Designing an antibody Fv against a Collimonas helix-turn-helix protein

The target is a helix-turn-helix protein from Collimonas, possibly a single domain of it.

Target sequence: MNYSELIERALGGESVNKKAKEWGIPQPTLDRYVKGKTLPDFEAALTMANAAGIGIEQAVKMLAKEERLRKQNAKKIAAAEKIKTNFNALASYVRARFSYS

Starting design: VH: EVQLQESGPSLVKPSQTLSLTCSVTGDSVDNLGLSWIRKFPGNKLEYMGYIARSEVTYYHPSLKSRISITRDTSKNQHYLQLSSVTTEDTATYYCANFALGYWGEGTLVTVSA VL: DIVLTQSPATLSVTPGDSVSLSCRASQSVNKFLHWYQQKSHESPRLLIKYATELQSGIPSRFSGSGSGTDFTLSINSVETEDFGMYFCQQDYDTPYTFGGGTKLEIK

The predicted pose of the binder on its target:
């Protein structure tokens, strides 16, 4: 089971608005969990695990794996942007030195 | 009440791409994870994959090179594309929500020369 | 892949009989085992979720039991509308899989 599957099972086909009210979680916060922008805190994770019918140990293992994947993806994106930024800076330097007015 | 309806061609030639649409009424596709399932002749069911509300997808390993599941929120539709079809892809295709509690009517797709 | 084996393949009964359908998983699926009915020319209908939970709108003559690897769907006093195919399905781990089905037919 992965993070998206946890979210889908916990929501049970209901809207974010309805579940946010039911669980006492601010709607913008739950929406960020559903869209994969932030990971649930421990209390939200327990609520979702119970709603999805999975145990606490499985939920913690799954969230830890998701956190690791997100950190790995963040490192890849940062490295790619640094490479792109360095290339753009070089291209701008070359253009400025060889441009006519 | 949420309702799902598959549509697309009933006949596809080998090597072509099978394209199916799942139209959703009674809720927004933003509020539903959706699954695609097919039933082969002989009553064998295969779970093909899903698209979550986050747009994260899962595809059955045997289909991963040929399958694409996408959605369009403005049309309230989900789509299945299966490329390079063979006669072994002849089946009734269903869309369903993620939990498989709501199913479309299904559409028979025959792959034949 | 988790293989679900349903038995018997065909079950011939008279309306009013009580029956049990078996689903066995090749490894534990905990309670993540669900039962579906599919009648001729219809889509599958969810009967039982999480091994034992009766889906809303499903008659109480249907019940489910089991956990882990051995699961049973029971129909108490089969009615004429109950004939058709029955499938078990697991969503414990990907790829999600279905059993081969049991055909419930009139004797």
């Amino acid at each position: 089971m992965n993070y998206s599957e946890l979210i889908e099972r916990a929501l049970g086909g209901e809207s974010v608005n309805k579940k946010a009210k039911e669980w006492g979680i601010p709607q913008p916060t739950l929406d960020r969990y559903v869209k994969g922008k932030t990971l649930p805190d421990f209390e939200a994770a327990l609520t979702m695990a119970n709603a999805a019918g999975i145990g606490i140990e499985q939920a913690v293992k799954m969230l830890a794996k998701e956190e690791r994947l997100r950190k790995q993806n963040a490192k890849k994106i940062a490295a790619a942007e640094k490479i792109k930024t360095n290339f753009n800076a070089l291209a701008s330097y070359v253009r400025a030195r060889f441009s006519y007015s | 009440e949420v309702q799902l309806q598959e549509s697309g061609p009933s006949l596809v030639k080998p090597s072509q791409t099978l394209s199916l649409t799942c139209s959703v009424t009674g809720d927004s596709v933003d509020n539903l994870g959706l699954s695609w399932i097919r039933k082969f002749p002989g009553n064998k069911l295969e779970y093909m994959g899903y698209i979550a509300r986050s747009e994260v997808t899962y595809y059955h390993p045997s289909l991963k090179s040929r399958i694409s599941i996408t959605r369009d929120t403005s049309k309230n539709q989900h789509y299945l594309q299966l490329s390079s079809v063979t006669t072994e892809d002849t089946a009734t295709y269903y869309c369903a929500n993620f939990a498989l509690g709501y199913w479309g009517e299904g559409t028979l797709v025959t792959v034949s020369a | 892949d988790i293989v679900l084996t349903q038995s018997p393949a065909t079950l011939s009964v008279t309306p009013g009989d009580s029956v049990s359908l078996s689903c066995r998983a090749s490894q534990s699926v905990n309670k993540f085992l669900h039962w579906y009915q599919q009648k001729s020319h219809e889509s599958p209908r969810l009967l039982i979720k999480y091994a034992t939970e009766l889906q809303s709108g499903i008659p109480s003559r249907f019940s489910g039991s089991g956990s882990g690897t051995d699961f049973t769907l029971s129909i108490n006093s089969v009615e004429t509308e109950d004939f058709g195919m029955y499938f078990c399905q697991q969503d414990y781990d990907t790829p999600y899989t279905f059993g081969g089905g049991t055909k419930l037919e009139i004797k």

The structures and binding effects described here, however plausible, are computed predictions and have not been measured. Binder residues are labelled HC (heavy chain) or LC (light chain), and unlabelled residues belong to the target. Numbering runs sequentially along each chain, without an antibody numbering scheme.

The starting design sits on the target's first helix. HC Arg53 forms a salt bridge with Glu8, which also meets HC Gly33, HC Ala52 and HC Phe98. HC Tyr50 and LC Tyr96 hydrogen-bond to Glu5, while LC Asp91 pairs with Arg9. To one side, LC Phe32 rests against Met1, Gly53 and Ile54. Each design is compared with the baseline, the best design up to that point.

Design 1. With leucine in place of HC Tyr50, asparagine in place of HC Ala52 and glutamate in place of LC Asp93, predicted binding is much weaker. No reliable pose emerges. Leucine cannot make the tyrosine's hydrogen bonds to Asn2 and Glu5, which is a plausible cause, but the three changes cannot be judged separately.

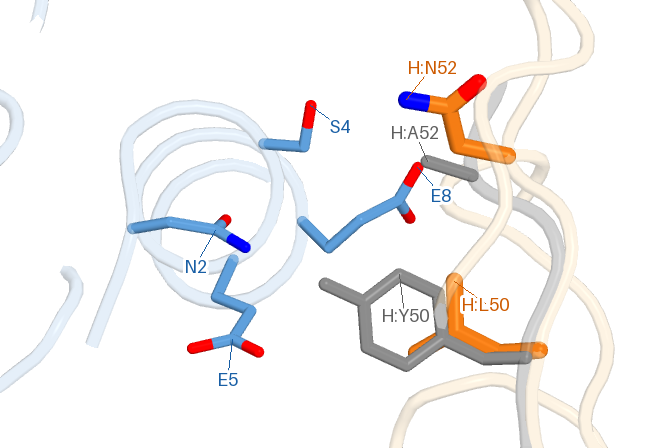
Leucine at HC 50 and asparagine at HC 52, laid onto the earlier pose near Asn2, Glu5 and Glu8, with old side chains gray, new ones orange and target residues blue. The close-ups each come from a single predicted structure, whose polar contacts are dashed; only those that persist from model to model count as bonds in the text.

Design 2. Leucine in place of HC Arg53, asparagine in place of LC Asp91 and arginine in place of LC Tyr96 are predicted to weaken binding greatly. The binder's position becomes uncertain. The charges that paired with Glu8 and Arg9 are gone, and a positive side chain replaces the hydrogen-bond partner of Arg9, so charge mismatch is a likely explanation.

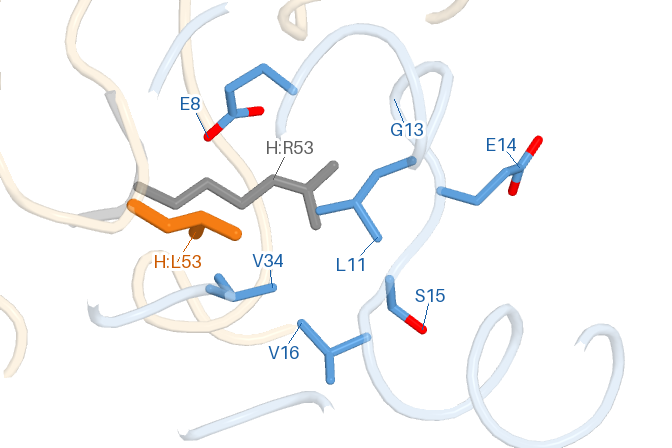
Leucine in place of HC Arg53, with Glu8, Leu11, Glu14 and Val34.

Design 3. With aspartate in place of HC Asn31, the modelled interface improves. The asparagine had no steady partner, whereas the similarly sized but negative aspartate forms a salt bridge with Lys35. This new charge pair probably explains the gain, and the design becomes the baseline.

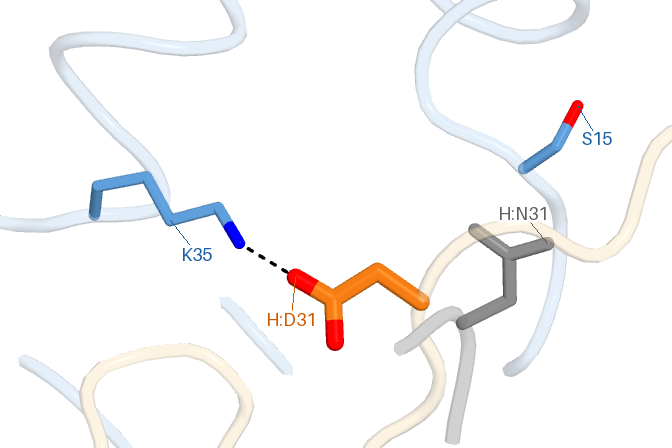
Aspartate in place of HC Asn31, with Ser15 and Lys35.

Design 4. Asparagine in place of HC Asp31, leucine in place of HC Arg53 and asparagine in place of HC Ser54 leave predicted binding sharply reduced. There is no trustworthy pose to inspect. The changes remove the charged partners of Lys35 and Glu8 and replace a serine that hydrogen-bonds to Ser4; any of these could contribute.

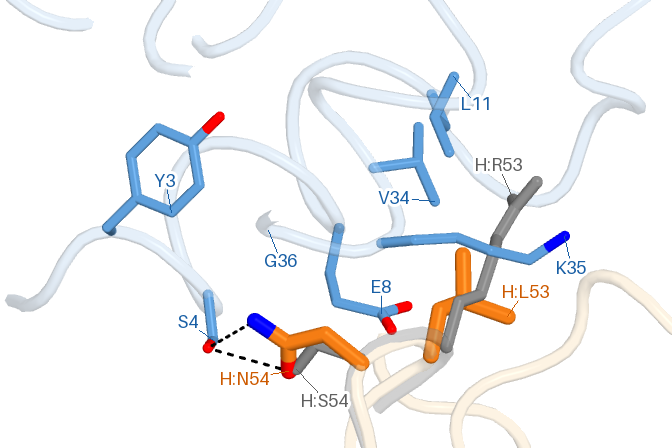
Leucine at HC 53 and asparagine at HC 54, with Ser4, Glu8, Val34 and Lys35.

Design 5. For leucine in place of HC Ser54, tyrosine in place of HC Phe98 and asparagine in place of LC Thr94, the predicted effect is strongly negative. The complex cannot be placed with confidence. Leucine lacks the hydroxyl that bonded to Ser4, and tyrosine adds one to a ring lying against Glu5 and Glu8, possibly crowding it. The threonine only grazed Glu5.

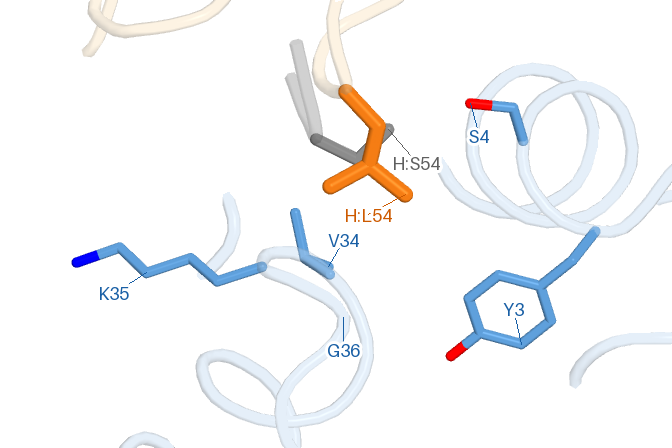
Leucine in place of HC Ser54, with Ser4, Val34 and Lys35.

Design 6. With alanine in place of HC Arg53, the modelled interface deteriorates severely. Arginine paired with Glu8, lay against Leu11 and Val34, and hydrogen-bonded to the backbone of Glu14. Alanine merely brushes Glu8 and Val34. The pose shifts, giving HC Gly33 a backbone hydrogen bond to Glu8 but bringing HC Asp31 near the target's own Asp31. This single change isolates the arginine, whose charge and reach both appear to matter.

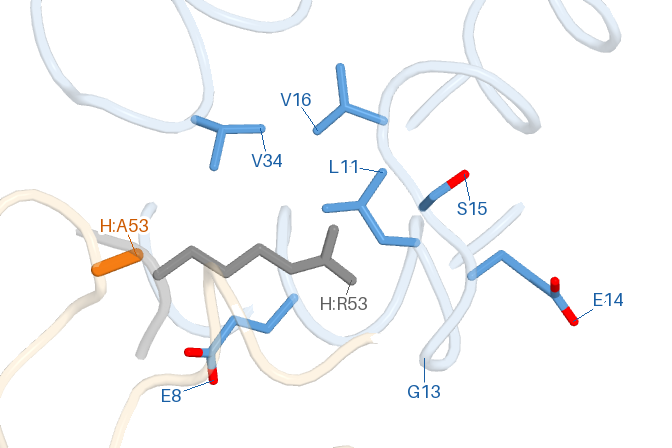
Alanine in place of HC Arg53, with Glu8, Leu11, Glu14 and Val34.

Design 7. Tryptophan in place of HC Asp31, tyrosine in place of HC Ser54 and aspartate in place of LC Tyr96 make predicted binding weaker. In a different pose, the new tyrosine lies against Ser4, Lys35 and Gly36 and hydrogen-bonds to Glu66. That apparently fails to offset the lost salt bridge to Lys35 and the lost hydrogen bonds to Ser4, Glu5 and Arg9.

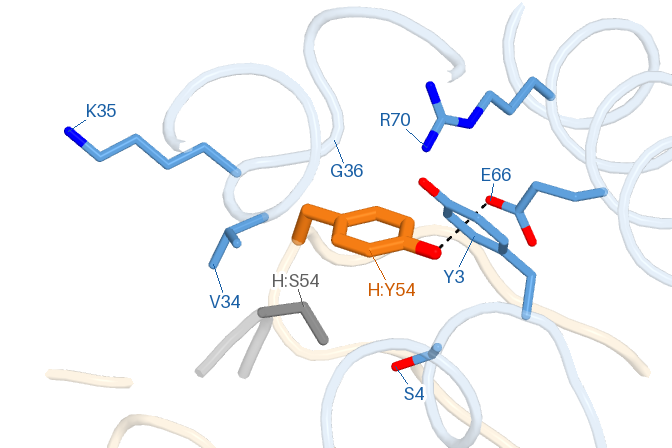
Tyrosine in place of HC Ser54, with Ser4, Lys35, Gly36 and Glu66.

Design 8. With alanine in place of HC Gly33, leucine in place of HC Ala52 and serine in place of HC Ala99, predicted binding is stronger. HC Ala33 now sits against Glu8, and HC Leu52 extends the old Glu8 contact to Ser4 and Glu5. HC Ser99 just reaches Gly12, while HC Arg53 loses contact with Leu11. Even charged residues have carbon stems to pack against, so better filling along the helix may explain the gain. All three changes enter the baseline.

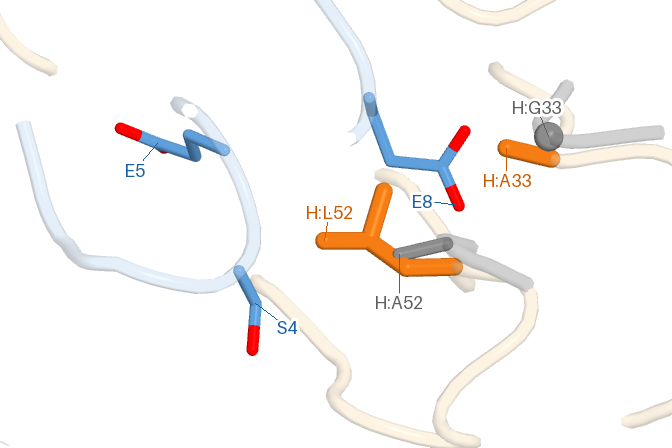
Leucine at HC 52 and alanine at HC 33, with Ser4, Glu5 and Glu8.

Design 9. Lysine in place of HC Ser54 is predicted to weaken binding substantially. Like the serine, it touches Lys35, but it brings a positive charge close to Arg70, suggesting repulsion. HC Tyr50 loses its hydrogen bond to Asn2 and HC Val56 leaves Ser4. New contacts from HC Phe98 to Arg9 and from HC Ser99 to Gly12 do not compensate.

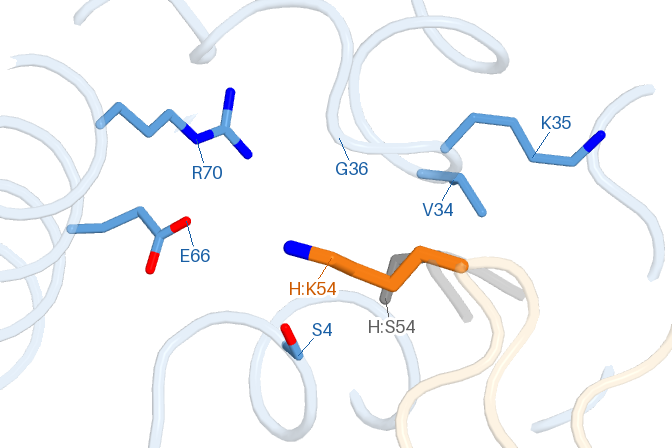
Lysine in place of HC Ser54, with Ser4, Lys35 and Arg70.

Design 10. With asparagine in place of HC Gly101, predicted binding is essentially unchanged. The glycine had no steady contact and the asparagine only skims Gly12, while the hydrogen bond from HC Tyr50 to Asn2 disappears. The position seems peripheral, and the baseline keeps glycine.

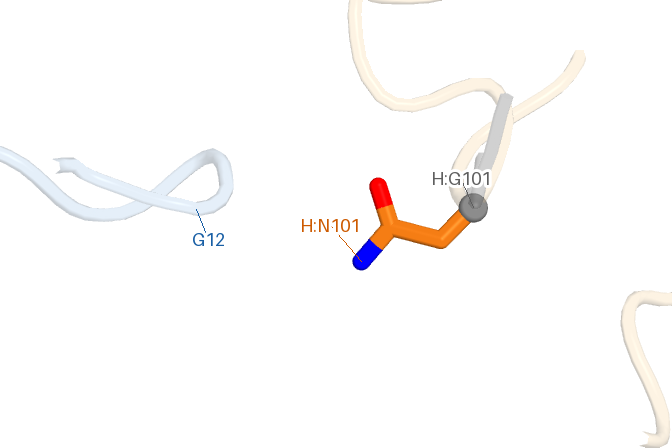
Asparagine in place of HC Gly101, with Gly12.

Design 11. Isoleucine in place of HC Arg53, tyrosine in place of HC Asn97 and valine in place of HC Phe98 give far weaker predicted binding. No dependable pose is found. Judging from design 6, losing the arginine could be enough, though valine also offers Glu5 and Glu8 much less surface than the phenyl ring did.

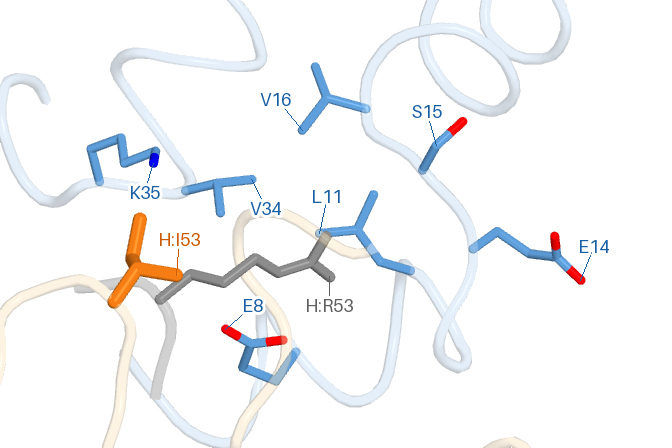
Isoleucine in place of HC Arg53, laid onto the earlier pose near Glu8, Leu11 and Val34.

Design 12. For threonine in place of HC Leu100 and asparagine in place of HC Gly101, the predicted effect is positive. Neither position holds a steady target contact before or after. Elsewhere, HC Ser99 gains a hydrogen bond to the backbone of Gly13 and LC Tyr96 settles against Glu5. Since the asparagine alone made little difference, the threonine, perhaps together with it, may reshape the HC CDR3 loop. Both join the baseline.

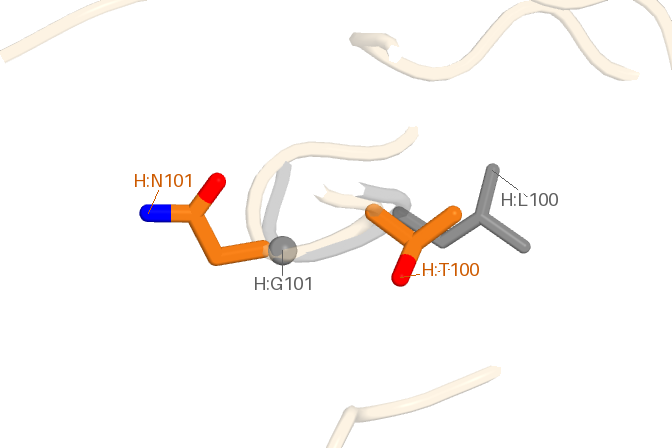
Threonine at HC 100 and asparagine at HC 101, with no target residue near enough to draw.

Design 13. With glycine in place of HC Glu55, glycine in place of HC Asn101 and isoleucine in place of LC Lys31, predicted binding is reduced. Only the lysine touched the target, faintly, at Gly53, and isoleucine does not. The larger losses are indirect: HC Tyr50 lets go of Asn2, and HC Ser54 of Ser4 and Lys35, although HC Arg53 regains Leu11. Glycine at HC 55 may loosen the loop around it.

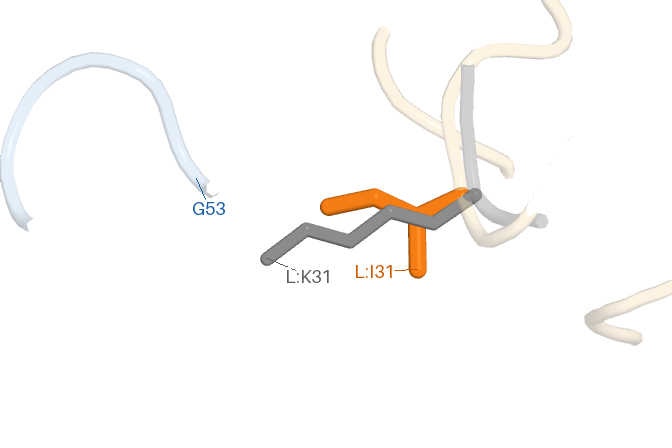
Isoleucine in place of LC Lys31, with Gly53.

Design 14. With isoleucine in place of HC Leu52 and leucine in place of HC Phe98, the modelled interface deteriorates badly. The binder has no convincing pose. The old side chains together covered Ser4, Glu5, Glu8 and Arg9. Both replacements are also hydrophobic, so shape probably matters: isoleucine branches nearer the backbone, and leucine lacks a flat ring.

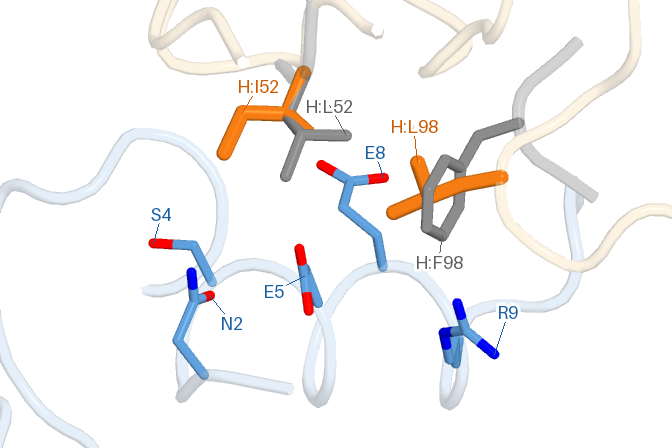
Isoleucine at HC 52 and leucine at HC 98, with Ser4, Glu5, Glu8 and Arg9.

Design 15. Isoleucine in place of HC Ser54, alanine in place of HC Ser99 and leucine in place of LC Asp91 are predicted to weaken binding markedly. The new residues still touch Lys35, Gly12 and Arg9, respectively. However, the hydrogen bonds to Ser4 and Gly13 and the salt bridge with Arg9 vanish, and HC Leu52 and HC Val56 lose contact with Glu8 and Ser4. Nonpolar contact seems a poor substitute for these polar pairings.

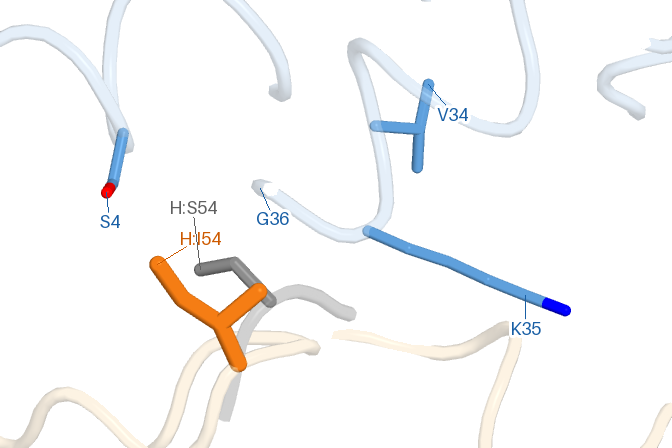
Isoleucine in place of HC Ser54, with Ser4, Val34 and Lys35.

Design 16. With alanine in place of HC Leu52, leucine in place of HC Arg53 and asparagine in place of HC Ser54, predicted binding is far weaker. The pose is unresolved. These neighbours supplied packing along the helix, the salt bridge to Glu8 and a hydrogen bond to Ser4, and the result fits every earlier replacement of the arginine.

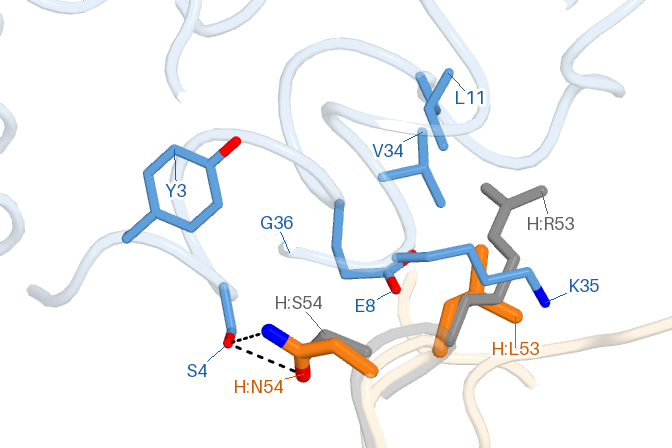
Leucine at HC 53 and asparagine at HC 54, with Ser4, Glu8, Leu11 and Val34.

The best design overall is design 12, which carries HC Asp31, HC Ala33, HC Leu52, HC Ser99, HC Thr100 and HC Asn101. Its interface is modelled with confidence, and its predicted binding is much stronger than that of the starting design.

Final design: VH: EVQLQESGPSLVKPSQTLSLTCSVTGDSVDDLALSWIRKFPGNKLEYMGYILRSEVTYYHPSLKSRISITRDTSKNQHYLQLSSVTTEDTATYYCANFSTNYWGEGTLVTVSA VL: DIVLTQSPATLSVTPGDSVSLSCRASQSVNKFLHWYQQKSHESPRLLIKYATELQSGIPSRFSGSGSGTDFTLSINSVETEDFGMYFCQQDYDTPYTFGGGTKLEIK

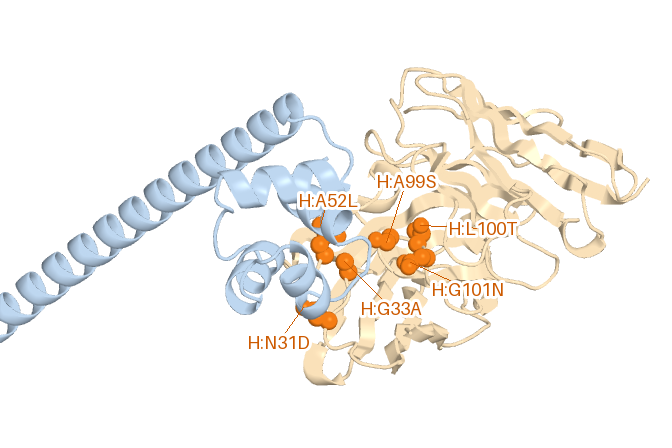
The whole final complex, with the target pale blue, the binder pale orange and the side chains that differ from the start as orange spheres.

The predictions favor a binder that matches the charges on and around the target's first helix: arginine at HC 53 for Glu8, aspartate at HC 31 for Lys35, and aspartate at LC 91 for Arg9. The first two are supported by single changes, the third only by contacts and combined changes.

Around these pairs, the models favor close packing from HC Ala33, HC Leu52 and HC Phe98, and hydrogen bonds from HC Tyr50 and LC Tyr96 to Glu5. Small hydroxyl side chains appear to suit HC 54, facing Ser4, and HC 99, facing Gly13. The predictions argue against nonpolar replacements for HC Arg53, against positive charge at HC 54 near Arg70, and, less certainly, against added bulk at HC 54 or reshaping HC Leu52 and HC Phe98 together.